Side-chain swaps in a nanobody against a Pseudomonas zinc-finger protein

The surface covered by this nanobody was a patchwork of strands, loops and short helical stretches, with a cluster of acidic side chains next to aromatic and aliphatic ones. It belongs to a transcription factor zinc-finger domain-containing protein from Pseudomonas, and the sequence used may be just one domain of it.

Target: MLMTLDCPRCQQGHIRPMRIISTQELIWVCEECEASWVSQNAISKNSFEDYGTVMESKGLKPLWSELEPQ

Starting nanobody (VHH): QVQLQESGGGLVQAGESLRLSCAASGGTFSDYRMGWFRQAPGKEREFVASITPFGVLNYAMDFVKGRFTISRDNSKNTLYLQMNSLKPEDTAVYYCAALELFRSSTSEDAYDYWGQGTQVTVSS

A model of the two together, with the target as the first chain:
Amino acid sequence: MLMTLDCPRCQQGHIRPMRIISTQELIWVCEECEASWVSQNAISKNSFEDYGTVMESKGLKPLWSELEPQ
Amino acid sequence: QVQLQESGGGLVQAGESLRLSCAASGGTFSDYRMGWFRQAPGKEREFVASITPFGVLNYAMDFVKGRFTISRDNSKNTLYLQMNSLKPEDTAVYYCAALELFRSSTSEDAYDYWGQGTQVTVSS
């Protein structure tokens, strides 16, 4: 079952659910423009946070290796 | 710190195919978004394609999509670029690049590690 969604912010990337390994939290992230959402239902072009900002607020570096695709 | 080494370039005739390889060492290859860039004589280095650690692909400009295919083999720490139906305008030095941070992949400024490049020359 493919769970990729087109990003409404950049219209170039795909959004994928990811687990943040250090915290075990789920996040929906565009792999291209860094837009992120707390749930699939929240995905919109009008409401997002940048992945880097989310990770910094958690005390984490925004690394590819910190994400585990779901 | 990852080190990257390209290979597989050479002189080919228009319409032929080449497969470029990029061998990675000194790091954990599966942690990186990998990309190919190219630089033709007298031009700026331009994005060709990238592939995330999870296999998601991005290609520059529609004209390279369908002729070029990026892929990776994490078990061999190797990135590939299959180039089909080559044209003289594809003549360039091709560079392999790696990006550890999750950020935009289309700018060369985003990539942290680079190979030395491999020359591809397509004659008419």

Nobody measured binding here, so every structure and effect described is a computed prediction. Residues are numbered sequentially along each chain, without an antibody numbering scheme. A script chose the swaps and made each candidate from the best design so far, which I'll call the template. The first template was the starting nanobody, which could not be placed on the target with confidence.

1. If I had to sum up the prediction for D31V + F54R in a word, it'd be worse. The swaps removed a negative charge from CDR1 and replaced an aromatic ring in CDR2 with a positive side chain. Neither this candidate nor the template had a trustworthy pose, so there were no contacts to explain the drop. The starting sequence remained the template.

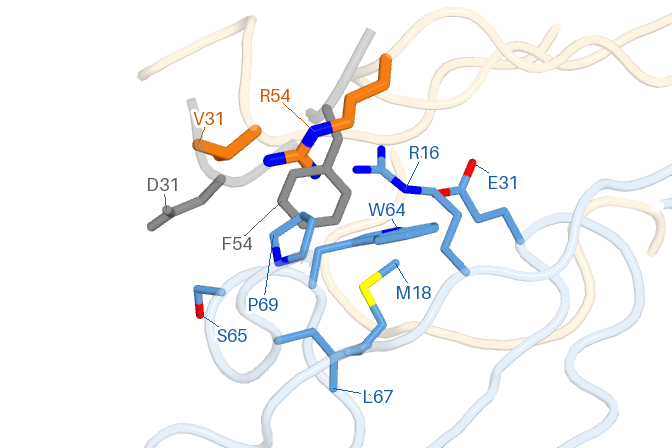
Close-up of D31V + F54R near target Arg16, Met18, Glu31, Trp64, Ser65, Leu67 and Pro69, with old side chains in gray, new ones in orange and target residues in blue. Each close-up shows one of several predicted models, with close polar atoms joined by dashes; the text counts only contacts that most of the models share.

2. Once V56S was introduced, the predicted interaction between binder and target strengthened. A credible pose emerged, in which Ser56 of CDR2 hydrogen-bonded to the target's Glu31. Valine has no polar group to offer a carboxylate, so the small hydroxyl probably suited this acidic spot better. This candidate became the template.

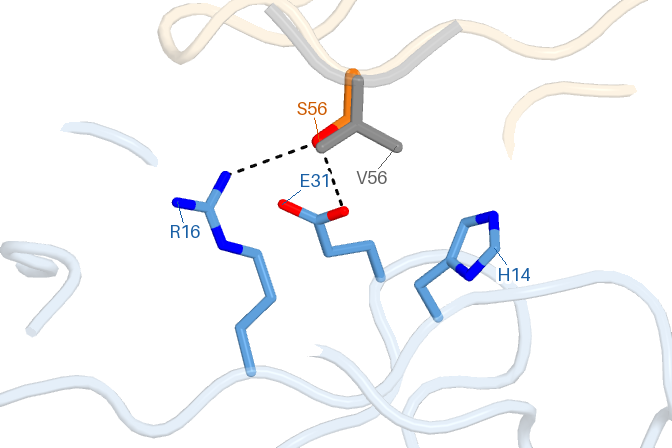
V56S shown with target His14, Arg16 and Glu31.

3. With D31N + L99Q in place, the binder was predicted to outperform the template by a wide margin. In CDR3, Leu99 had only grazed the target's Trp64, whereas Gln99 hydrogen-bonded to it. In CDR1, Asn31 rested against target Ser65 just as the aspartate had. The binder's Thr52 also gained a hydrogen bond to target Glu31. CDR3 gave up backbone hydrogen bonds from Leu101 to target Trp64 and from Ser104 to Glu34, along with Phe102's packing on Cys30. The glutamine's amide is a tempting explanation for the gain, but the swaps were not separated. Both were carried forward.

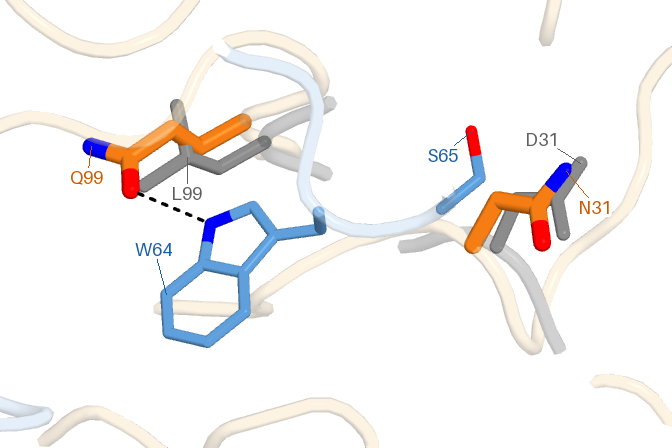
D31N + L99Q beside target Trp64 and Ser65.

4. My one-word summary of the prediction for R33K + F102L would be better. Lys33 in CDR1 kept the arginine's hydrogen bond to the backbone of target Glu31 and its packing on Trp64, and added a salt bridge to Glu32. Leu102 in CDR3 no longer reached target Leu67, but still lay against Val29, Glu31, Glu34, Tyr51 and Trp64, with a main-chain bond to Pro62. Elsewhere, the binder's Ser56 and the backbone of Phe54 gained hydrogen bonds to target Arg16, and Ser104 gained one to Glu32. Either swap may have helped the loops settle, and the pair went into the template.

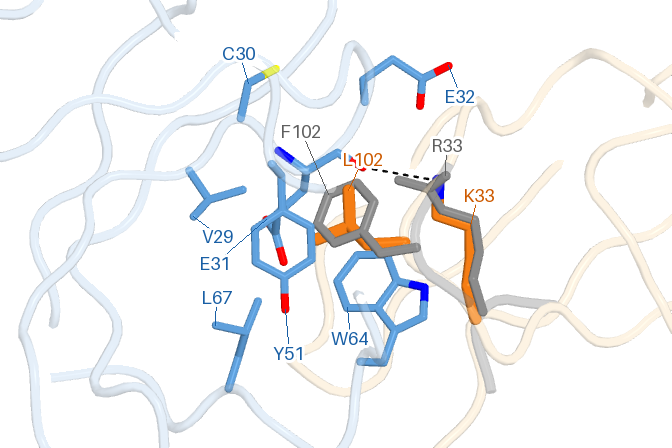
R33K + F102L among target Val29, Cys30, Glu31, Glu32, Tyr51, Trp64 and Leu67.

5. After N31D + L101T went in, the modelled interaction persisted essentially unaltered. Asp31 touched target Ser65 as Asn31 had, while Thr101 in CDR3 stayed on Pro62 but lost the leucine's contact with Leu63. Since restoring the aspartate had no evident cost, I'd lean toward Gln99 as the source of the gain in candidate 3, though that is indirect evidence. The template was unchanged.

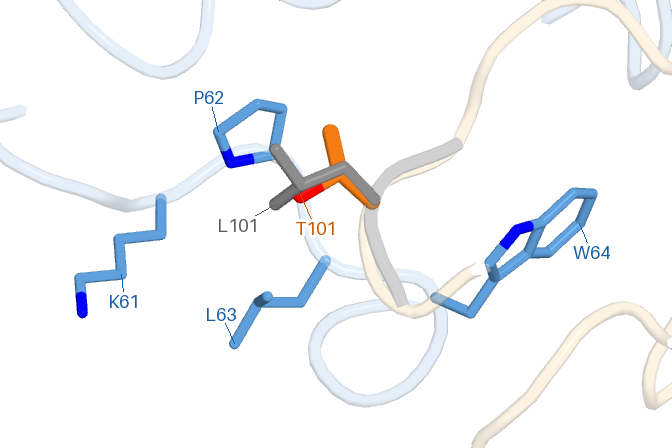
The L101T swap with target Lys61, Pro62, Leu63 and Trp64.

6. Carrying E100Y + S105A, the binder was predicted to underperform the template badly. Both positions are in CDR3. Tyr100 reproduced the glutamate's packing on target Leu63 and its main-chain bond with Trp64. Ser105, however, had hydrogen-bonded to target Glu32 through its hydroxyl and its backbone, and Ala105 merely brushed that residue. The binder's Asn58 picked up packing on Glu32, but Ser104 lost its bond there, Ser56 lost its bond to Arg16, and Leu102 came off Glu31. I suspect the missing hydroxyl, although the tyrosine may have contributed. Neither swap was kept.

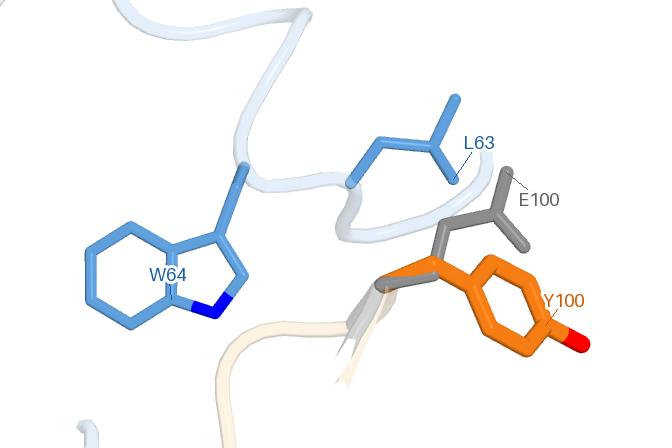
The E100Y swap next to target Leu63 and Trp64.

7. In a word, the forecast for L101T + D109E was neutral. Thr101 again held on to target Pro62 and let go of Leu63. Position 109, farther along CDR3, made no lasting contact with the target as either aspartate or glutamate, so the extra methylene presumably had little to act on. The template stayed.

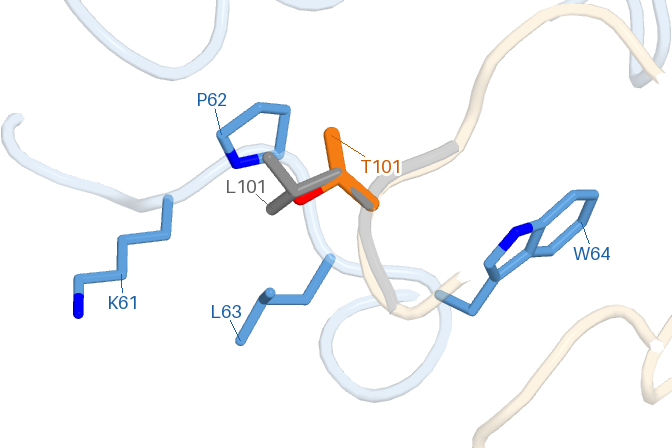
L101T viewed against target Lys61, Pro62, Leu63 and Trp64.

8. Once K33W + T52R was introduced, the predicted interaction weakened sharply, and no reliable pose remained. In the template, Lys33 had engaged target Glu31, Glu32 and Trp64, while Thr52 in CDR2 had hydrogen-bonded to Glu31 and packed against it and Trp64. Tryptophan removed the positive charge at 33, and arginine put a long side chain where a compact one had fitted. Crowding and the lost salt bridge are both plausible causes, but without a pose they remain guesses. The candidate was dropped.

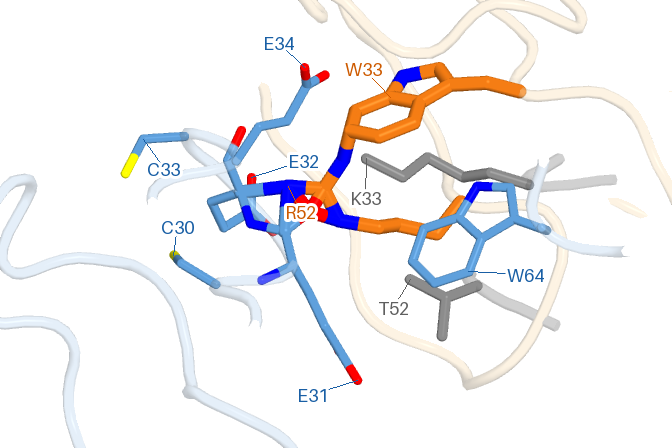
K33W + T52R with target Cys30, Glu31, Glu32, Cys33, Glu34 and Trp64.

9. With K33R + L102P in place, the binder fell far short of the template in the prediction. Arg33 made the same contacts as the lysine, including the salt bridge to target Glu32, so that bridge was not unique to lysine. Pro102 touched target Tyr51, Leu63 and Trp64 but lost Val29, Glu31, Glu34 and the main-chain bond to Pro62, for which proline has no backbone NH to donate. The binder's Thr52 left Glu31 and Phe54 lost its bond to Arg16, although Ser104 gained a main-chain bond with Glu32. Proline looked the likelier culprit, and the template was retained.

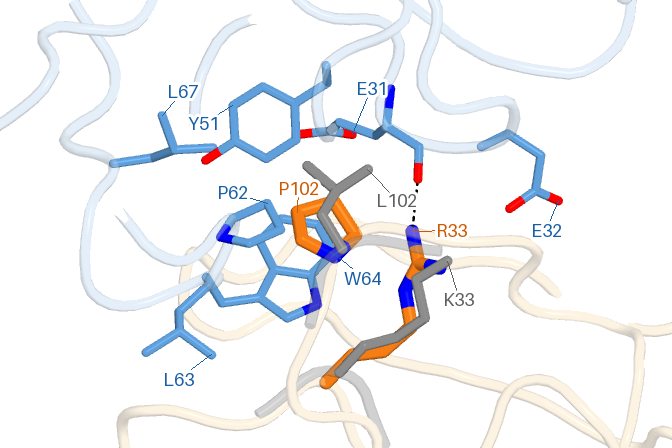
K33R + L102P amid target Glu31, Glu32, Tyr51, Pro62, Leu63, Trp64 and Leu67.

10. If one word had to cover the computed result for F54I + N58Q, it'd be worse. The ring of Phe54 had spread across target Arg16, Met18, Trp64, Leu67 and Pro69. Ile54 reached only Arg16 and Pro69, and the backbone bond to Arg16 disappeared. Also in CDR2, the longer Gln58 bonded to the backbone of target Gln12, where Asn58 had bonded to Glu32, and Thr52 lost its hold on Glu31. Reduced hydrophobic coverage and the redirected amide could each have mattered. Neither swap was adopted.

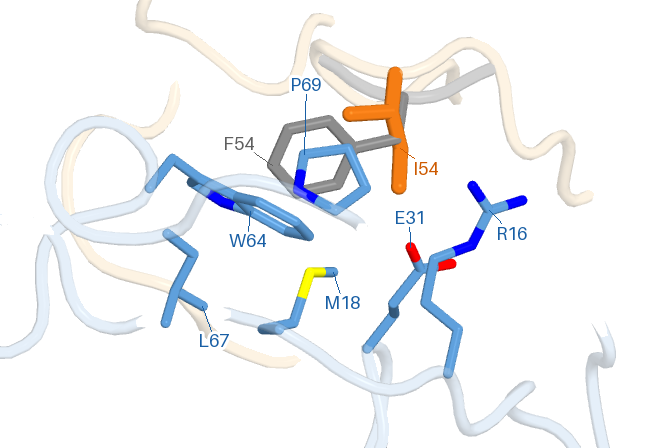
The F54I swap with target Arg16, Met18, Glu31, Trp64, Leu67 and Pro69.

11. When K33N was introduced alone, the modelled interaction became much weaker. Asn33 still packed on target Trp64, but the salt bridge to Glu32 and the hydrogen bond to the Glu31 backbone were gone, as was the bond from the binder's Phe54 to Arg16. This single swap suggested that position 33 needed length and positive charge, which lysine and arginine supply and asparagine does not. Lys33 stayed in the template.

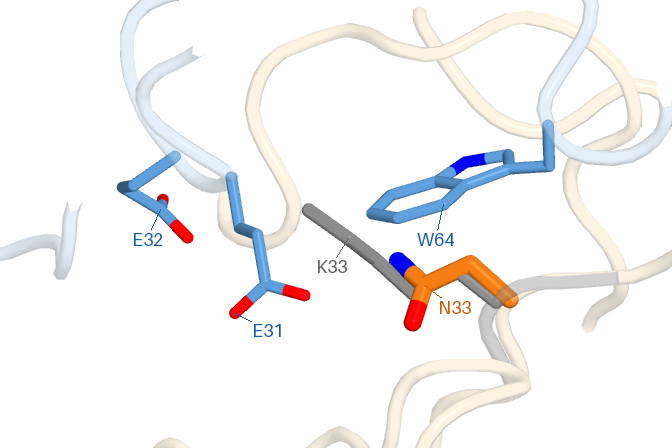
K33N facing target Glu31, Glu32 and Trp64.

12. With N31V + S105L, the binder was expected to trail the template by a long way. Val31 kept the contact with target Ser65, but Leu105 had no stable contact with the target. The binder's Ser104 also lost its bond to Glu32, Lys33 its bond to the Glu31 backbone, and Leu102 its packing on Glu31, while Asn58 gained packing on Glu32. The resemblance to candidate 6 pointed toward the loss of Ser105, without clearing the valine. The candidate was set aside.

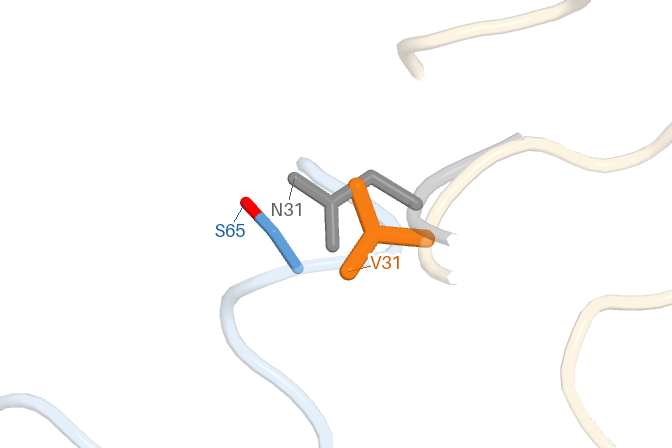
The N31V swap beside target Ser65.

13. The word for N31D + L57T, as predicted, would be neutral. Asp31 once more sat against target Ser65, and position 57 in CDR2 had no persistent target contact as leucine or threonine. Apparently the light touch at 31 accommodated either an amide or an acid. The template did not change.

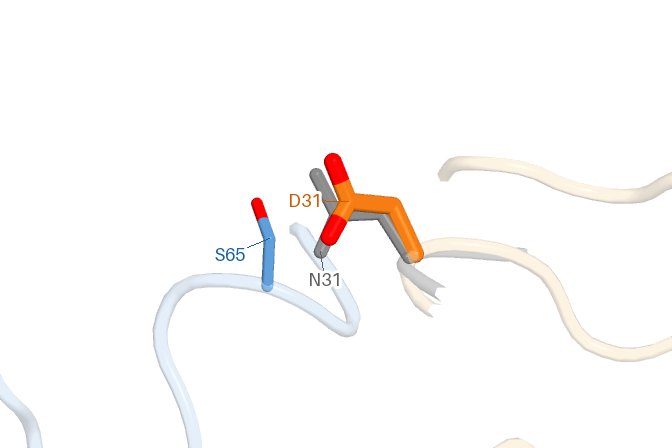
The N31D swap next to target Ser65.

14. Once N31T + L102R went in, the computed interaction weakened greatly. Thr31 stayed on target Ser65. Arg102 kept the main-chain bond to Pro62 and most of the leucine's packing, traded Glu31 for Leu67, and added a salt bridge to Glu34 and a hydrogen bond to the Cys30 backbone. The binder's Ser104 also came to rest on Glu34. However, Lys33 and Thr52 lost their hydrogen bonds to Glu31, and Phe54 slipped off Leu67. My inference is that a long charged group in this partly hydrophobic site disturbed more than its new bonds repaid, though it was not tested alone. The template stood.

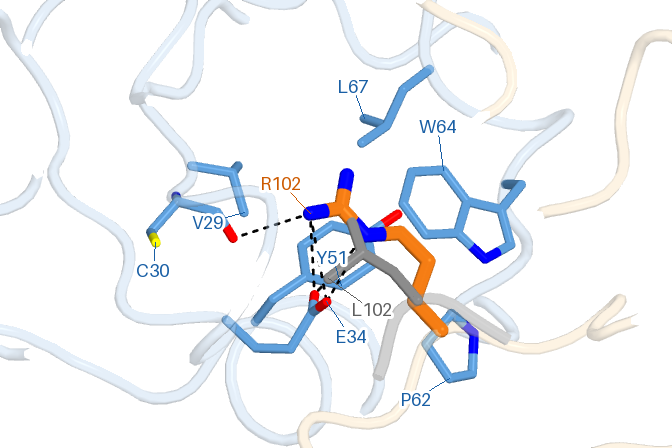
The L102R swap among target Val29, Cys30, Glu34, Tyr51, Pro62, Trp64 and Leu67.

15. With F54L + L102D in place, the binder was predicted to do far worse than the template, and it could no longer be positioned with confidence. The swaps removed the ring that had covered target Met18, Trp64 and Leu67, and put a carboxylate where Leu102 had lain against Val29, Tyr51, Glu31 and Glu34. Lost packing and repulsion from those glutamates are reasonable suspects, but their shares could not be separated. Both swaps were discarded.

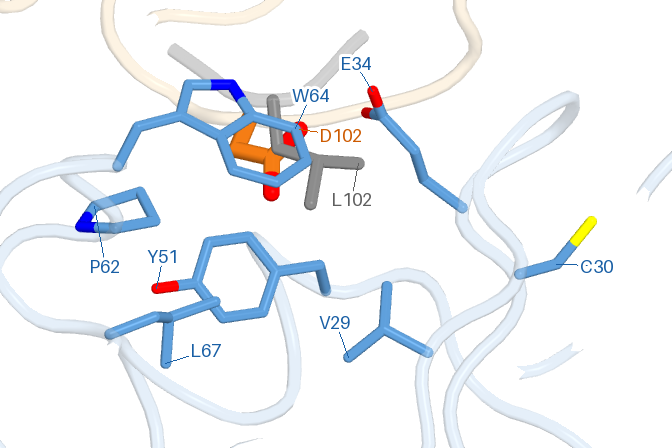
The L102D swap with target Val29, Cys30, Glu34, Tyr51, Pro62, Trp64 and Leu67.

16. Summed up in a word, the prediction for L101T by itself was neutral. Thr101 kept target Pro62 and lost Leu63, as in candidates 5 and 7. With no partner swap to mask an effect, this suggested that the leucine's contact with Leu63 contributed little. The template kept Leu101.

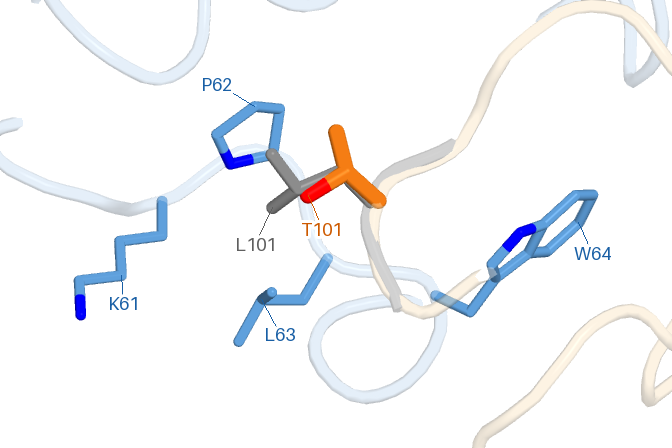
L101T alongside target Lys61, Pro62, Leu63 and Trp64.

17. After P53V + S105D was introduced, the predicted interaction weakened drastically. Val53 in CDR2 packed on target Trp64 as the proline had, but Asp105 found no regular partner in place of the serine's bonds to Glu32. As in candidate 12, the binder's Ser104 lost its bond to Glu32, Lys33 its bond to the Glu31 backbone, and Leu102 its packing on Glu31, though Phe54 now touched Glu31. Aspartate would be expected to repel Glu32, and like alanine and leucine it lacks serine's hydroxyl. Removing the proline may also have loosened CDR2. Neither swap was carried forward.

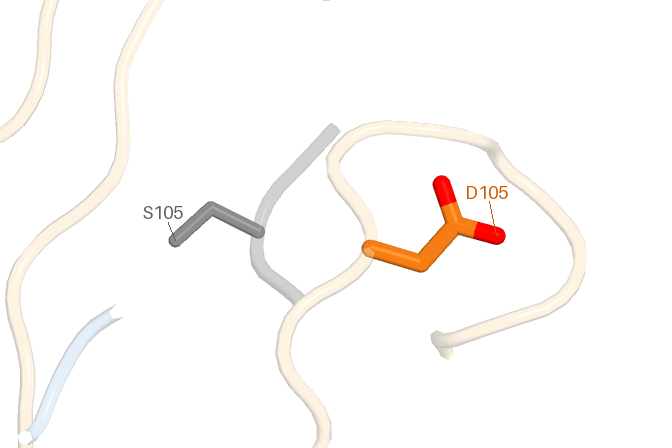
The S105D swap, with the old binder laid onto the new pose and no target residue near enough to be drawn.

18. With L101F in place, the binder roughly matched the template in the prediction. Phe101 kept target Pro62 and Leu63 and reached Lys61 as well. Since neither a larger nor a smaller side chain had made a clear difference, position 101 was probably a tolerant edge of the interface. The template was left as it was.

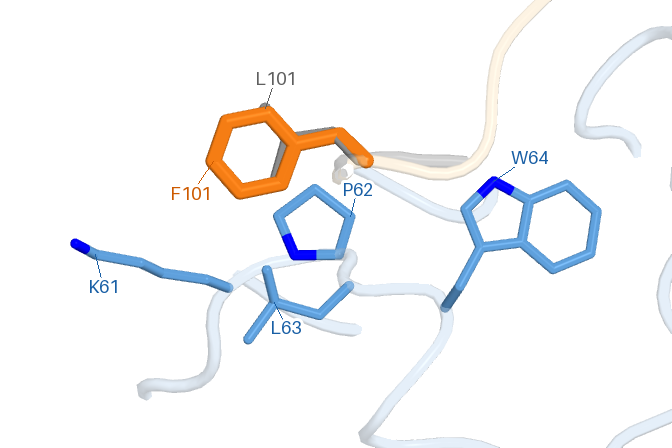
L101F against target Lys61, Pro62, Leu63 and Trp64.

The best design overall was candidate 4, carrying D31N + R33K + V56S + L99Q + F102L. It was predicted to be far better than the starting nanobody, and its interface was modelled with confidence.

Final sequence: QVQLQESGGGLVQAGESLRLSCAASGGTFSNYKMGWFRQAPGKEREFVASITPFGSLNYAMDFVKGRFTISRDNSKNTLYLQMNSLKPEDTAVYYCAAQELLRSSTSEDAYDYWGQGTQVTVSS

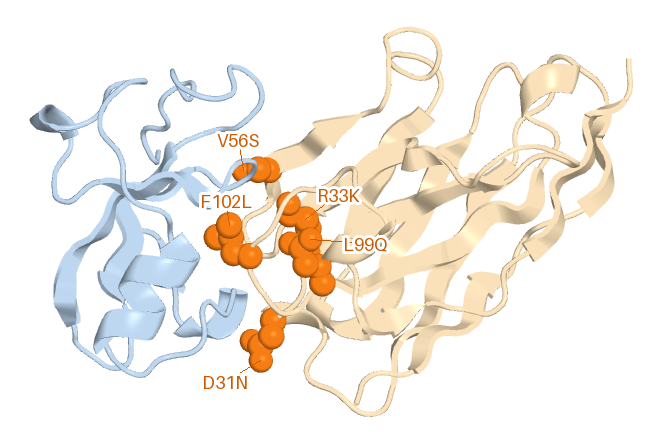
The whole final complex, with the target in pale blue, the binder in pale orange and the side chains that differ from the start as orange spheres.

The predictions favored a binder that surrounded the target's Trp64 while supplying hydrogen-bond donors to its Glu31 and Glu32. Single swaps supported a long, positive side chain at binder position 33 and serine over valine at 56. Evidence from paired swaps favored a compact Thr52 against Glu31, Gln99 bonding to Trp64, and Ser105 bonding to Glu32, which Asn58 and Ser104 also reached. For packing, it favored an aromatic Phe54 across Arg16, Met18, Trp64, Leu67 and Pro69, and a hydrophobic residue at 102, preferably leucine, with its backbone NH free for Pro62.

Binder positions 57, 101 and 109 looked tolerant of the swaps tried, and 31 accepted asparagine or aspartate. The predictions argued against an uncharged residue at 33 and, with the caveat that these swaps came in pairs, against bulk at 52, losing the ring at 54, proline or charge at 102, and replacing Ser105. Extra contacts at one position were no guarantee of a predicted gain, particularly when the bonds around the target's Glu31 and Glu32 were lost along the way.